# Recognition of a Mycolicibacterium lipoprotein by a helical minibinder

The target is a putative host cell surface-exposed lipoprotein from Mycolicibacterium diernhoferi, containing an Ltp-like helix-turn-helix region. The sequence used here may be one domain of it.

Target sequence: MGGLPLSPLSQQNAISAAENYLDYTSFSYSGLINQLVQGDGYSREDATLAVNSITVDWNVQAAKAAQNYLDYTSFSRSGLINQLIQGDGYTPAQAAYGVAAVGY

Starting binder, 70 residues: NPDFSSPESQAEALFLRLMFARMLRNAVEKGTATEEEIQRFYDIIRKLPPEEQPAAREELERVLEELAAR

This is the structural model for those sequences.
């Protein structure tokens, strides 16, 4: 990788990419950072700065994720909590919120 | 005949790819997958765009071999 840091314009592009991803589907905080790094090639530093600059309700994201899983497959309550934490990267509090929001 | 990928179809494909990867990550973190969970993986694969299904199946089978070896 070339050694130059990304410009302010490149940082704005990372922010726009993060917002676009959230328009497509749900993400946890760490999941969105990982998506920017792995899917778009941003450095972890730039991806983290981008995600920190936007306002996101991560509880609402967990609720969206829980509903998305139930739309496509079945889960027990404990299985869905574990999926949201281990697979999606939500915190335990966010996962508990998410499953409660969809009626678990 | 001449089709075009709708934005909705592209969004659903992204969603399914992410769902598959996240569920597979959970199986790796748990160190196991039950028969029921394995069936869920195959159910998601069947919903992926047809051209993506072989690679997803190969990845699933690689992970299942790794889990069985633990």
């Amino acid at each position: 990788m070339g050694g130059l840091p990304l410009s302010p314009l490149s940082q704005q592009n990372a922010i726009s990419a993060a917002e676009n991803y959230l328009d497509y589907t749900s993400f946890s905080y760490s999941g969105l950072i990982n998506q920017l790094v792995q899917g778009d090639g941003y450095s972890r530093e730039d991806a983290t700065l981008a995600v920190n600059s936007i306002t996101v309700d991560w509880n609402v994201q967990a609720a969206k994720a829980a509903q998305n899983y139930l739309d496509y497959t079945s889960f027990s309550r404990s299985g869905l909590i574990n999926q949201l934490i281990q697979g999606d990267g939500y915190t335990p509090a966010q996962a508990a919120y998410g499953v409660a929001a969809v009626g678990y | 005949n001449p089709d075009f990928s709708s934005p909705e179809s592209q969004a659903e494909a992204l969603f399914l790819r992410l769902m598959f990867a996240r569920m597979l990550r959970n199986a790796v973190e748990k160190g196991t997958a039950t028969e029921e969970e394995i069936q869920r993986f195959y159910d998601i694969i069947r919903k992926l765009p047809p051209e993506e299904q072989p690679a997803a199946r190969e990845e699933l089978e690689r992970v299942l071999e790794e889990l069985a070896a633990r």

The site spans helices and loops, with aromatic residues such as Tyr24, Phe27, Tyr69 and Tyr72 alongside a polar stretch from Asn82 to Asp88. The binder approaches it with its first two helices.

All structures and outcomes here are computed predictions, not measurements. Each mutant is built on and compared with the reference, the best design up to that point.

## L16I and R40L

Binder Leu16 rests against target Tyr72, while Arg40 touches target Thr73 and hydrogen-bonds to the Ser74 backbone. Were the binder to take on L16I and R40L, the predicted result would be a large loss of binding. No reliable pose emerges. Leucine's side chain cannot hydrogen-bond, which may matter, but either mutation could be responsible.

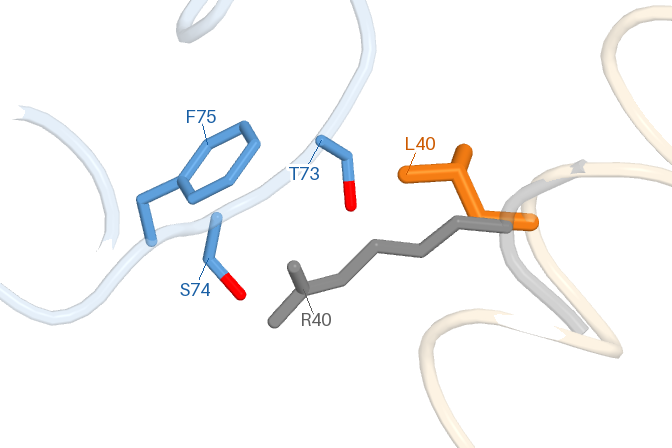
R40L beside target Thr73, Ser74 and Phe75, with the old side chain gray, the new one orange and target residues blue. Throughout, dashed lines are the polar contacts of just the one model drawn; a bond that most other predictions lack is treated as absent in the text.

## R22H and K30Y

Binder Arg22 forms a salt bridge with target Asp88, hydrogen-bonds to the Ser26 backbone, touches Gly87 and bonds to Gln83 through its own backbone. Lys30 has no steady contact. Given R22H and K30Y, the model expects greatly diminished binding. The complex cannot be placed with confidence, plausibly because histidine lacks arginine's reach and dependable charge.

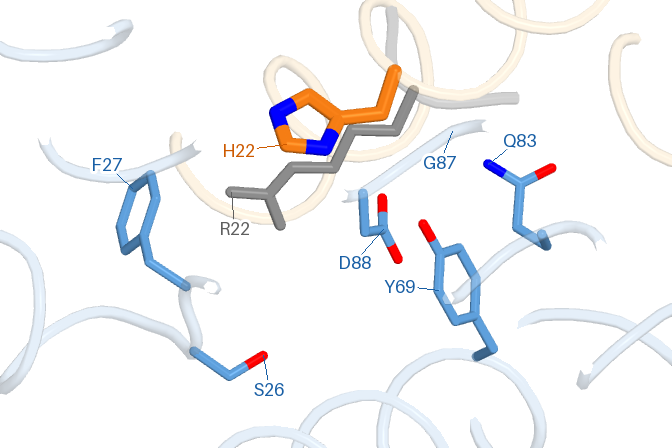
R22H near target Ser26, Gln83, Gly87 and Asp88.

## E29N and R40Q

Binder Glu29 leans on target Gln86, and Arg40 meets the target's Thr73–Ser74 loop. When E29N and R40Q are applied, predicted binding strengthens, and this mutant becomes the reference.

Asn29 adds a hydrogen bond to the Gln86 backbone. Gln40 preserves the loop contacts and also reaches target Phe75, while binder Asp43 gains a bond to Thr73. Neutral amides can donate to backbone carbonyls and probably suit both places, though their contributions cannot be separated.

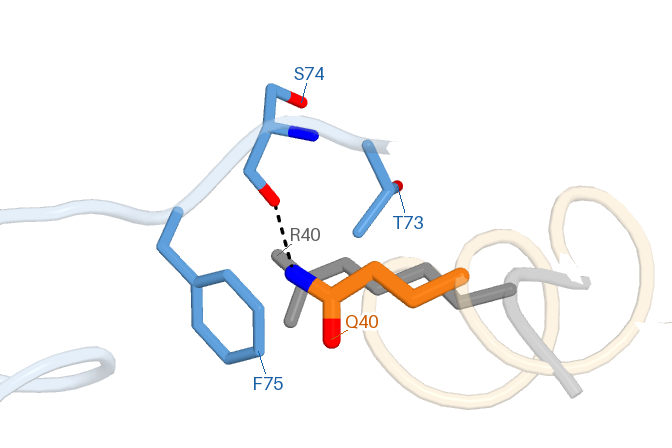
R40Q beside target Thr73, Ser74 and Phe75.

## R22I and N26Y

Binder Arg22 pairs with target Asp88, and Asn26 hydrogen-bonds to target Asn82 and Gln83 while touching Gln86. With R22I and N26Y in place, the reference is predicted to be much the better binder. The mutant has no trustworthy pose. Isoleucine cannot form the salt bridge, and tyrosine may be too bulky among the target's amides.

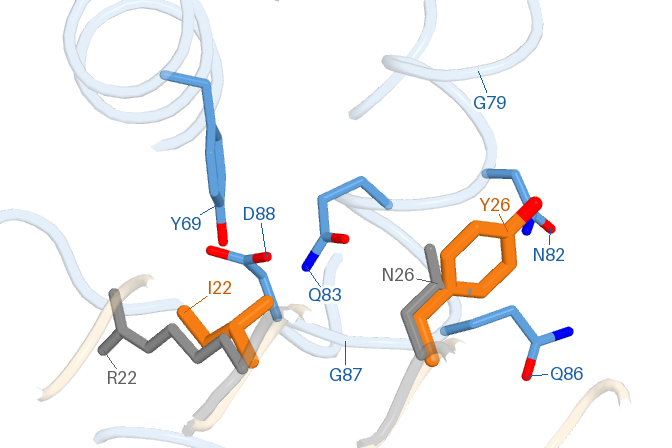
N26Y and R22I laid onto the earlier design's pose, near target Asn82, Gln83, Gln86 and Asp88.

## R25I and N26R

Binder Arg25 lies against target Gly87 and bonds to its backbone, next to Asn26 and its amide partners. If R25I and N26R are engineered in, the target is expected to find the binder a far looser partner. Ile25 only grazes Gln86, Arg26 touches Asn82, Gln83 and Gln86 without hydrogen bonds, and binder Asn29 loses Gln86. Mere contact apparently cannot replace this polar network.

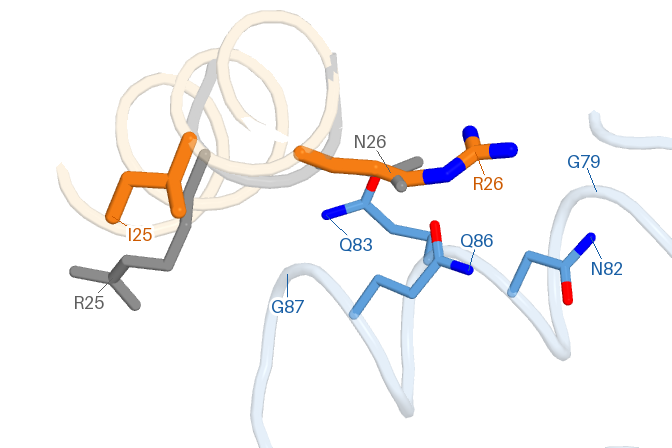
N26R and R25I near target Asn82, Gln83, Gln86 and Gly87.

## E12R and Q40H

Binder Glu12 hydrogen-bonds to target Tyr72, and Gln40 holds the target loop from Thr73 to Phe75. Carrying E12R and Q40H, the binder is predicted to attach much less firmly. Arg12 finds no steady partner, His40 merely brushes Thr73, and binder residues 25, 29 and 43 lose contacts. A rigid ring may be unable to follow the loop as glutamine does.

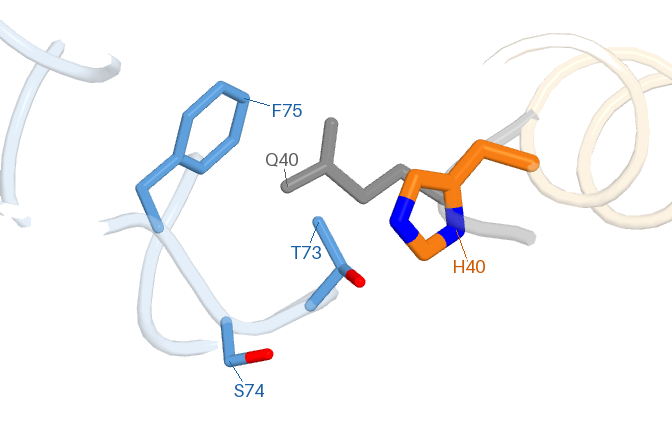
Q40H beside target Thr73, Ser74 and Phe75.

## L14V and R25G

Binder Leu14 touches target Tyr24, and Arg25 bonds to target Gly87. Introducing L14V and R25G brings a large predicted loss of binding. Neither replacement holds a contact, and binder Arg22 loses its salt bridge to Asp88. Valine may be too short, while glycine removes a side chain and could loosen the helix.

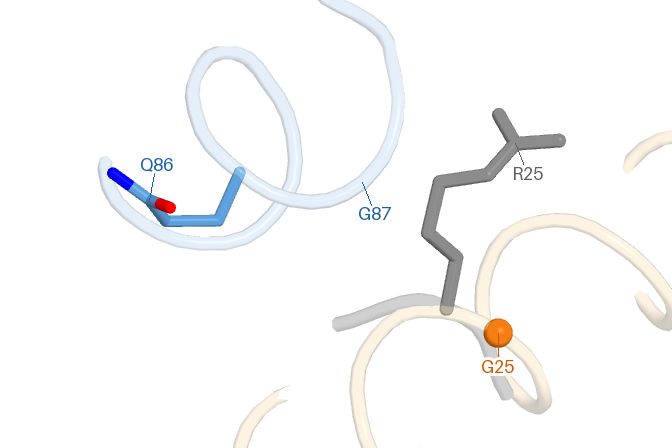
R25G opposite target Gln86 and Gly87.

## R25Q and I44N

Binder Arg25 meets the target's Gly87 backbone, and Ile44 sits against target Tyr72. Given R25Q and I44N, the model expects sharply diminished binding. Gln25 makes only glancing contact with Gln86, Asn44 disengages, and binder Gln40 and Asp43 lose contacts with the loop. Both shortened reach at 25 and lost hydrophobic surface at 44 are plausible causes.

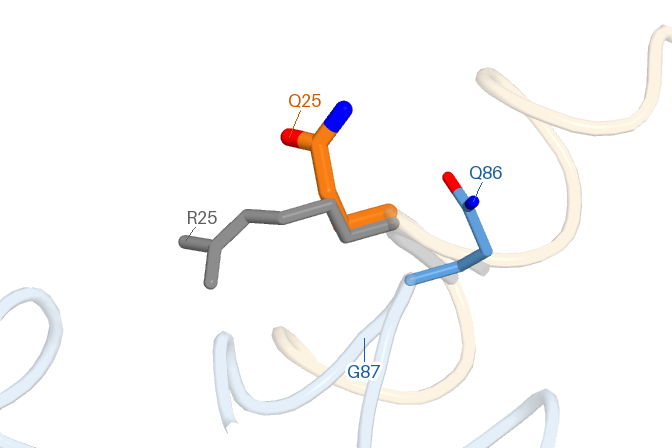
R25Q opposite target Gln86 and Gly87.

## E12A and I44K

Binder Glu12 and Ile44 both engage target Tyr72, by a hydrogen bond and by nonpolar contact respectively. When E12A and I44K are applied, modelled binding weakens greatly. Ala12 has no steady contact, although Lys44 touches Tyr72 and bonds to its backbone. Binder Met23 gains contacts while Phe15, Leu16 and Gln40 each lose one, suggesting a rearrangement that the new bond cannot offset.

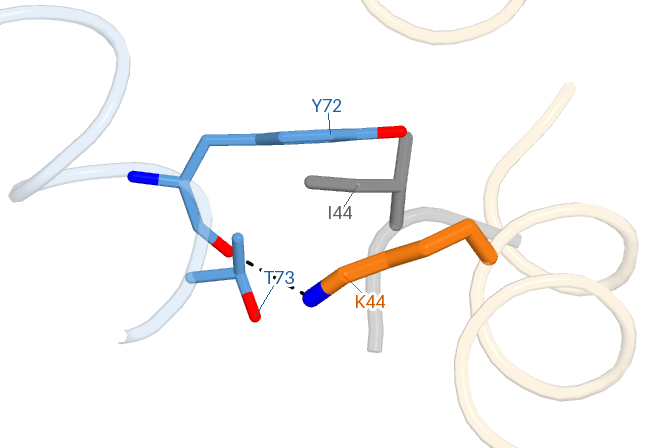
I44K beside target Tyr72 and Thr73.

## E12R and R22A

Binder Glu12 bonds to target Tyr72, and Arg22 links target Ser26 and Asp88. With E12R and R22A, the reference remains the better predicted binder, by a clear margin. Arg12 only skims Tyr72. Ala22 retains the backbone bond to Gln83 and contact with Gly87, but binder Arg25 no longer rests on Gly87. The missing Ser26 and Asp88 interactions are a likely cost.

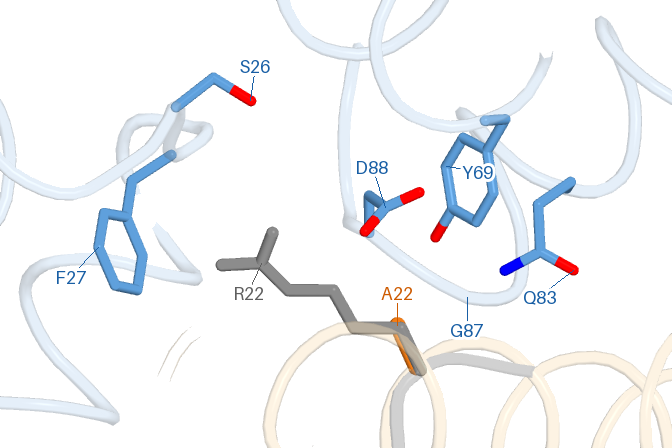
R22A near target Ser26, Gln83, Gly87 and Asp88.

## E12D and R22L

The same binder residues change, Glu12 at target Tyr72 and Arg22 at target Asp88. If E12D and R22L are engineered in, the target should find a far looser partner, according to the model. Asp12 scarcely reaches Tyr72, and Leu22 keeps only the contacts that alanine kept. Binder Met19, Arg25 and Asn29 lose contacts, while Glu36 and Ile44 gain some. Hydrophobic bulk seems no substitute for arginine's charged tip.

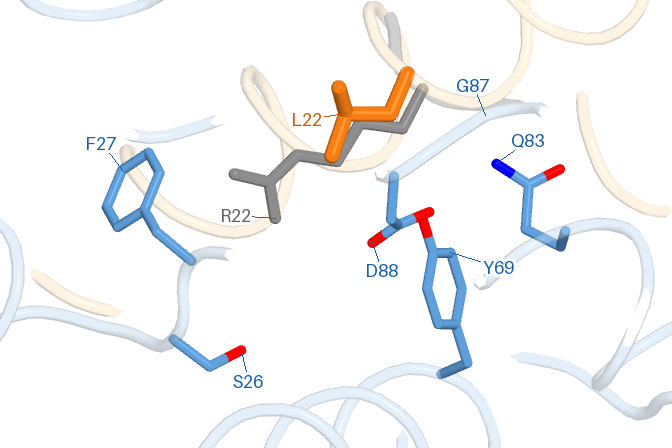
R22L near target Ser26, Gln83, Gly87 and Asp88.

## F15E and D43E

Binder Phe15 lies against target Thr25 and Asn68, and Asp43 bonds to target Thr73. Carrying F15E and D43E, the binder is predicted to attach about as firmly, and the reference is retained. Glu15 hydrogen-bonds to both of the ring's former neighbors, and Glu43 preserves the Thr73 bond. Those polar neighbors probably let hydrogen bonding compensate for lost aromatic contact.

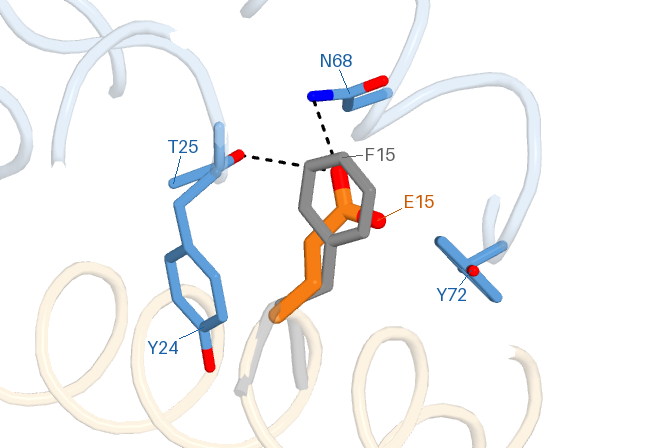
F15E among target Tyr24, Thr25, Asn68 and Tyr72.

## R22A and K30D

Binder Arg22 bridges to target Asp88, and Lys30 now touches target Asn82. Were the binder to take on R22A and K30D, a large loss of binding would be expected. Asp30 bonds to Asn82, but Ala22 again forfeits Ser26 and Asp88, and binder Arg25 slips from Gly87. A peripheral hydrogen bond seemingly cannot make up for these losses.

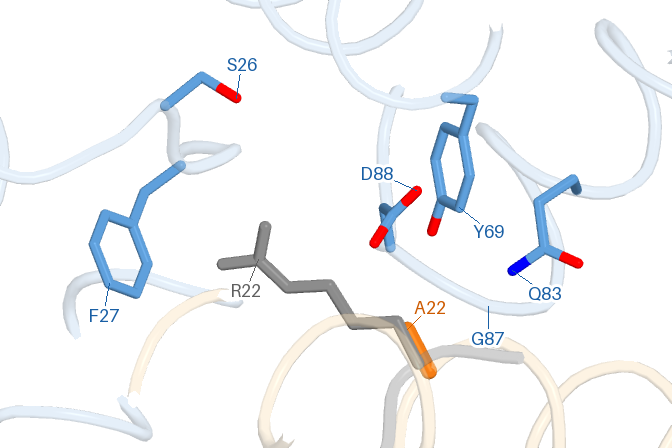
R22A near target Ser26, Gln83, Gly87 and Asp88.

## E12L and L18M

Binder Glu12 bonds to target Tyr72, and Leu18 rests on target Phe27. Given E12L and L18M, the model expects improved binding, and this mutant becomes the reference.

Leu12 has only faint contact with Tyr72, so the glutamate's hydrogen bond is dispensable in this pairing. Met18 touches target Tyr24 as well as Phe27. Its flexible, sulfur-containing chain suits aromatic rings and may explain the gain, although Leu12 could also contribute.

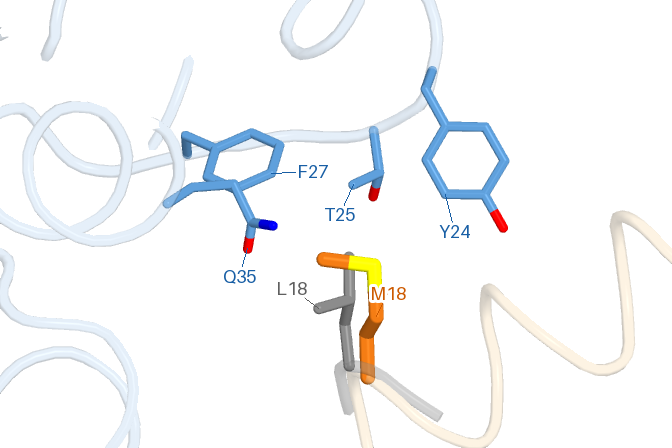
L18M beside target Tyr24 and Phe27.

## M18N and R22Q

Binder Met18 spans target Tyr24 and Phe27, and Arg22 still holds target Ser26 and Asp88. When M18N and R22Q are applied, predicted binding weakens markedly. Asn18 only brushes target Ser26, Phe27 and Gln35. Gln22 touches Asp88, but without the salt bridge or the Ser26 bond. Losing nonpolar contact at 18 and charge at 22 may both count.

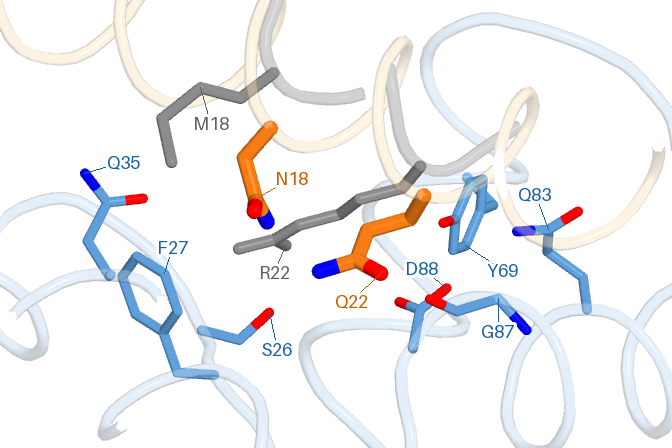
R22Q and M18N near target Ser26, Phe27, Gln35 and Asp88.

## L14I and K30N

Binder Leu14 contacts target Tyr24, while Lys30 just grazes target Asn82 and Gln86. With L14I and K30N, the reference is roughly matched in predicted binding and stays in place. Ile14 maintains the Tyr24 contact, as its similar size would suggest. Asn30 bonds to Asn82, with no evident net benefit.

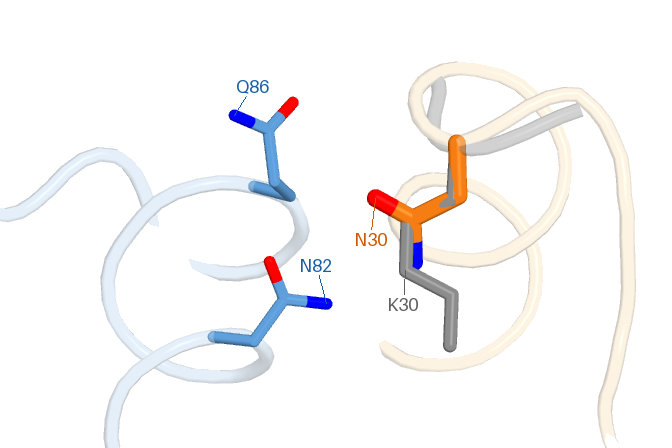
K30N beside target Asn82 and Gln86.

## What the target wants from a binder

The best design carries E12L, L18M, E29N and R40Q. It is predicted to bind far better than the starting binder, through a confidently modelled interface.

Final sequence: NPDFSSPESQALALFLRMMFARMLRNAVNKGTATEEEIQQFYDIIRKLPPEEQPAAREELERVLEELAAR

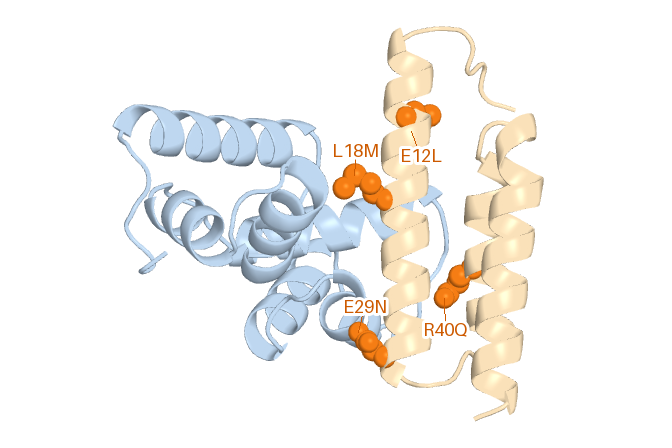
The final complex, with the target pale blue, the binder pale orange and side chains that differ from the start as orange spheres.

Because mutations come in pairs, preferences at single positions remain inferences. The predictions most consistently favor binder Arg22, linking target Ser26 and Asp88, since every mutant replacing it fares worse. They also favor Arg25 at the target's Gly87 backbone and small amides at 26 and 29, facing target Gln83 and Gln86. On the second helix, glutamine at 40 suits the target's Thr73–Phe75 loop.

The target's tyrosines and Phe27 favor nonpolar partners: leucine or isoleucine at binder position 14, methionine at 18 and isoleucine at 44, alongside the unchanged Leu16, Met19 and Met23. Positions 15, 30 and 43 tolerate some polar alternatives, and 12 accepts leucine. The predictions argue against replacing either arginine, enlarging Asn26, putting leucine or histidine at 40, or making 18 or 44 polar.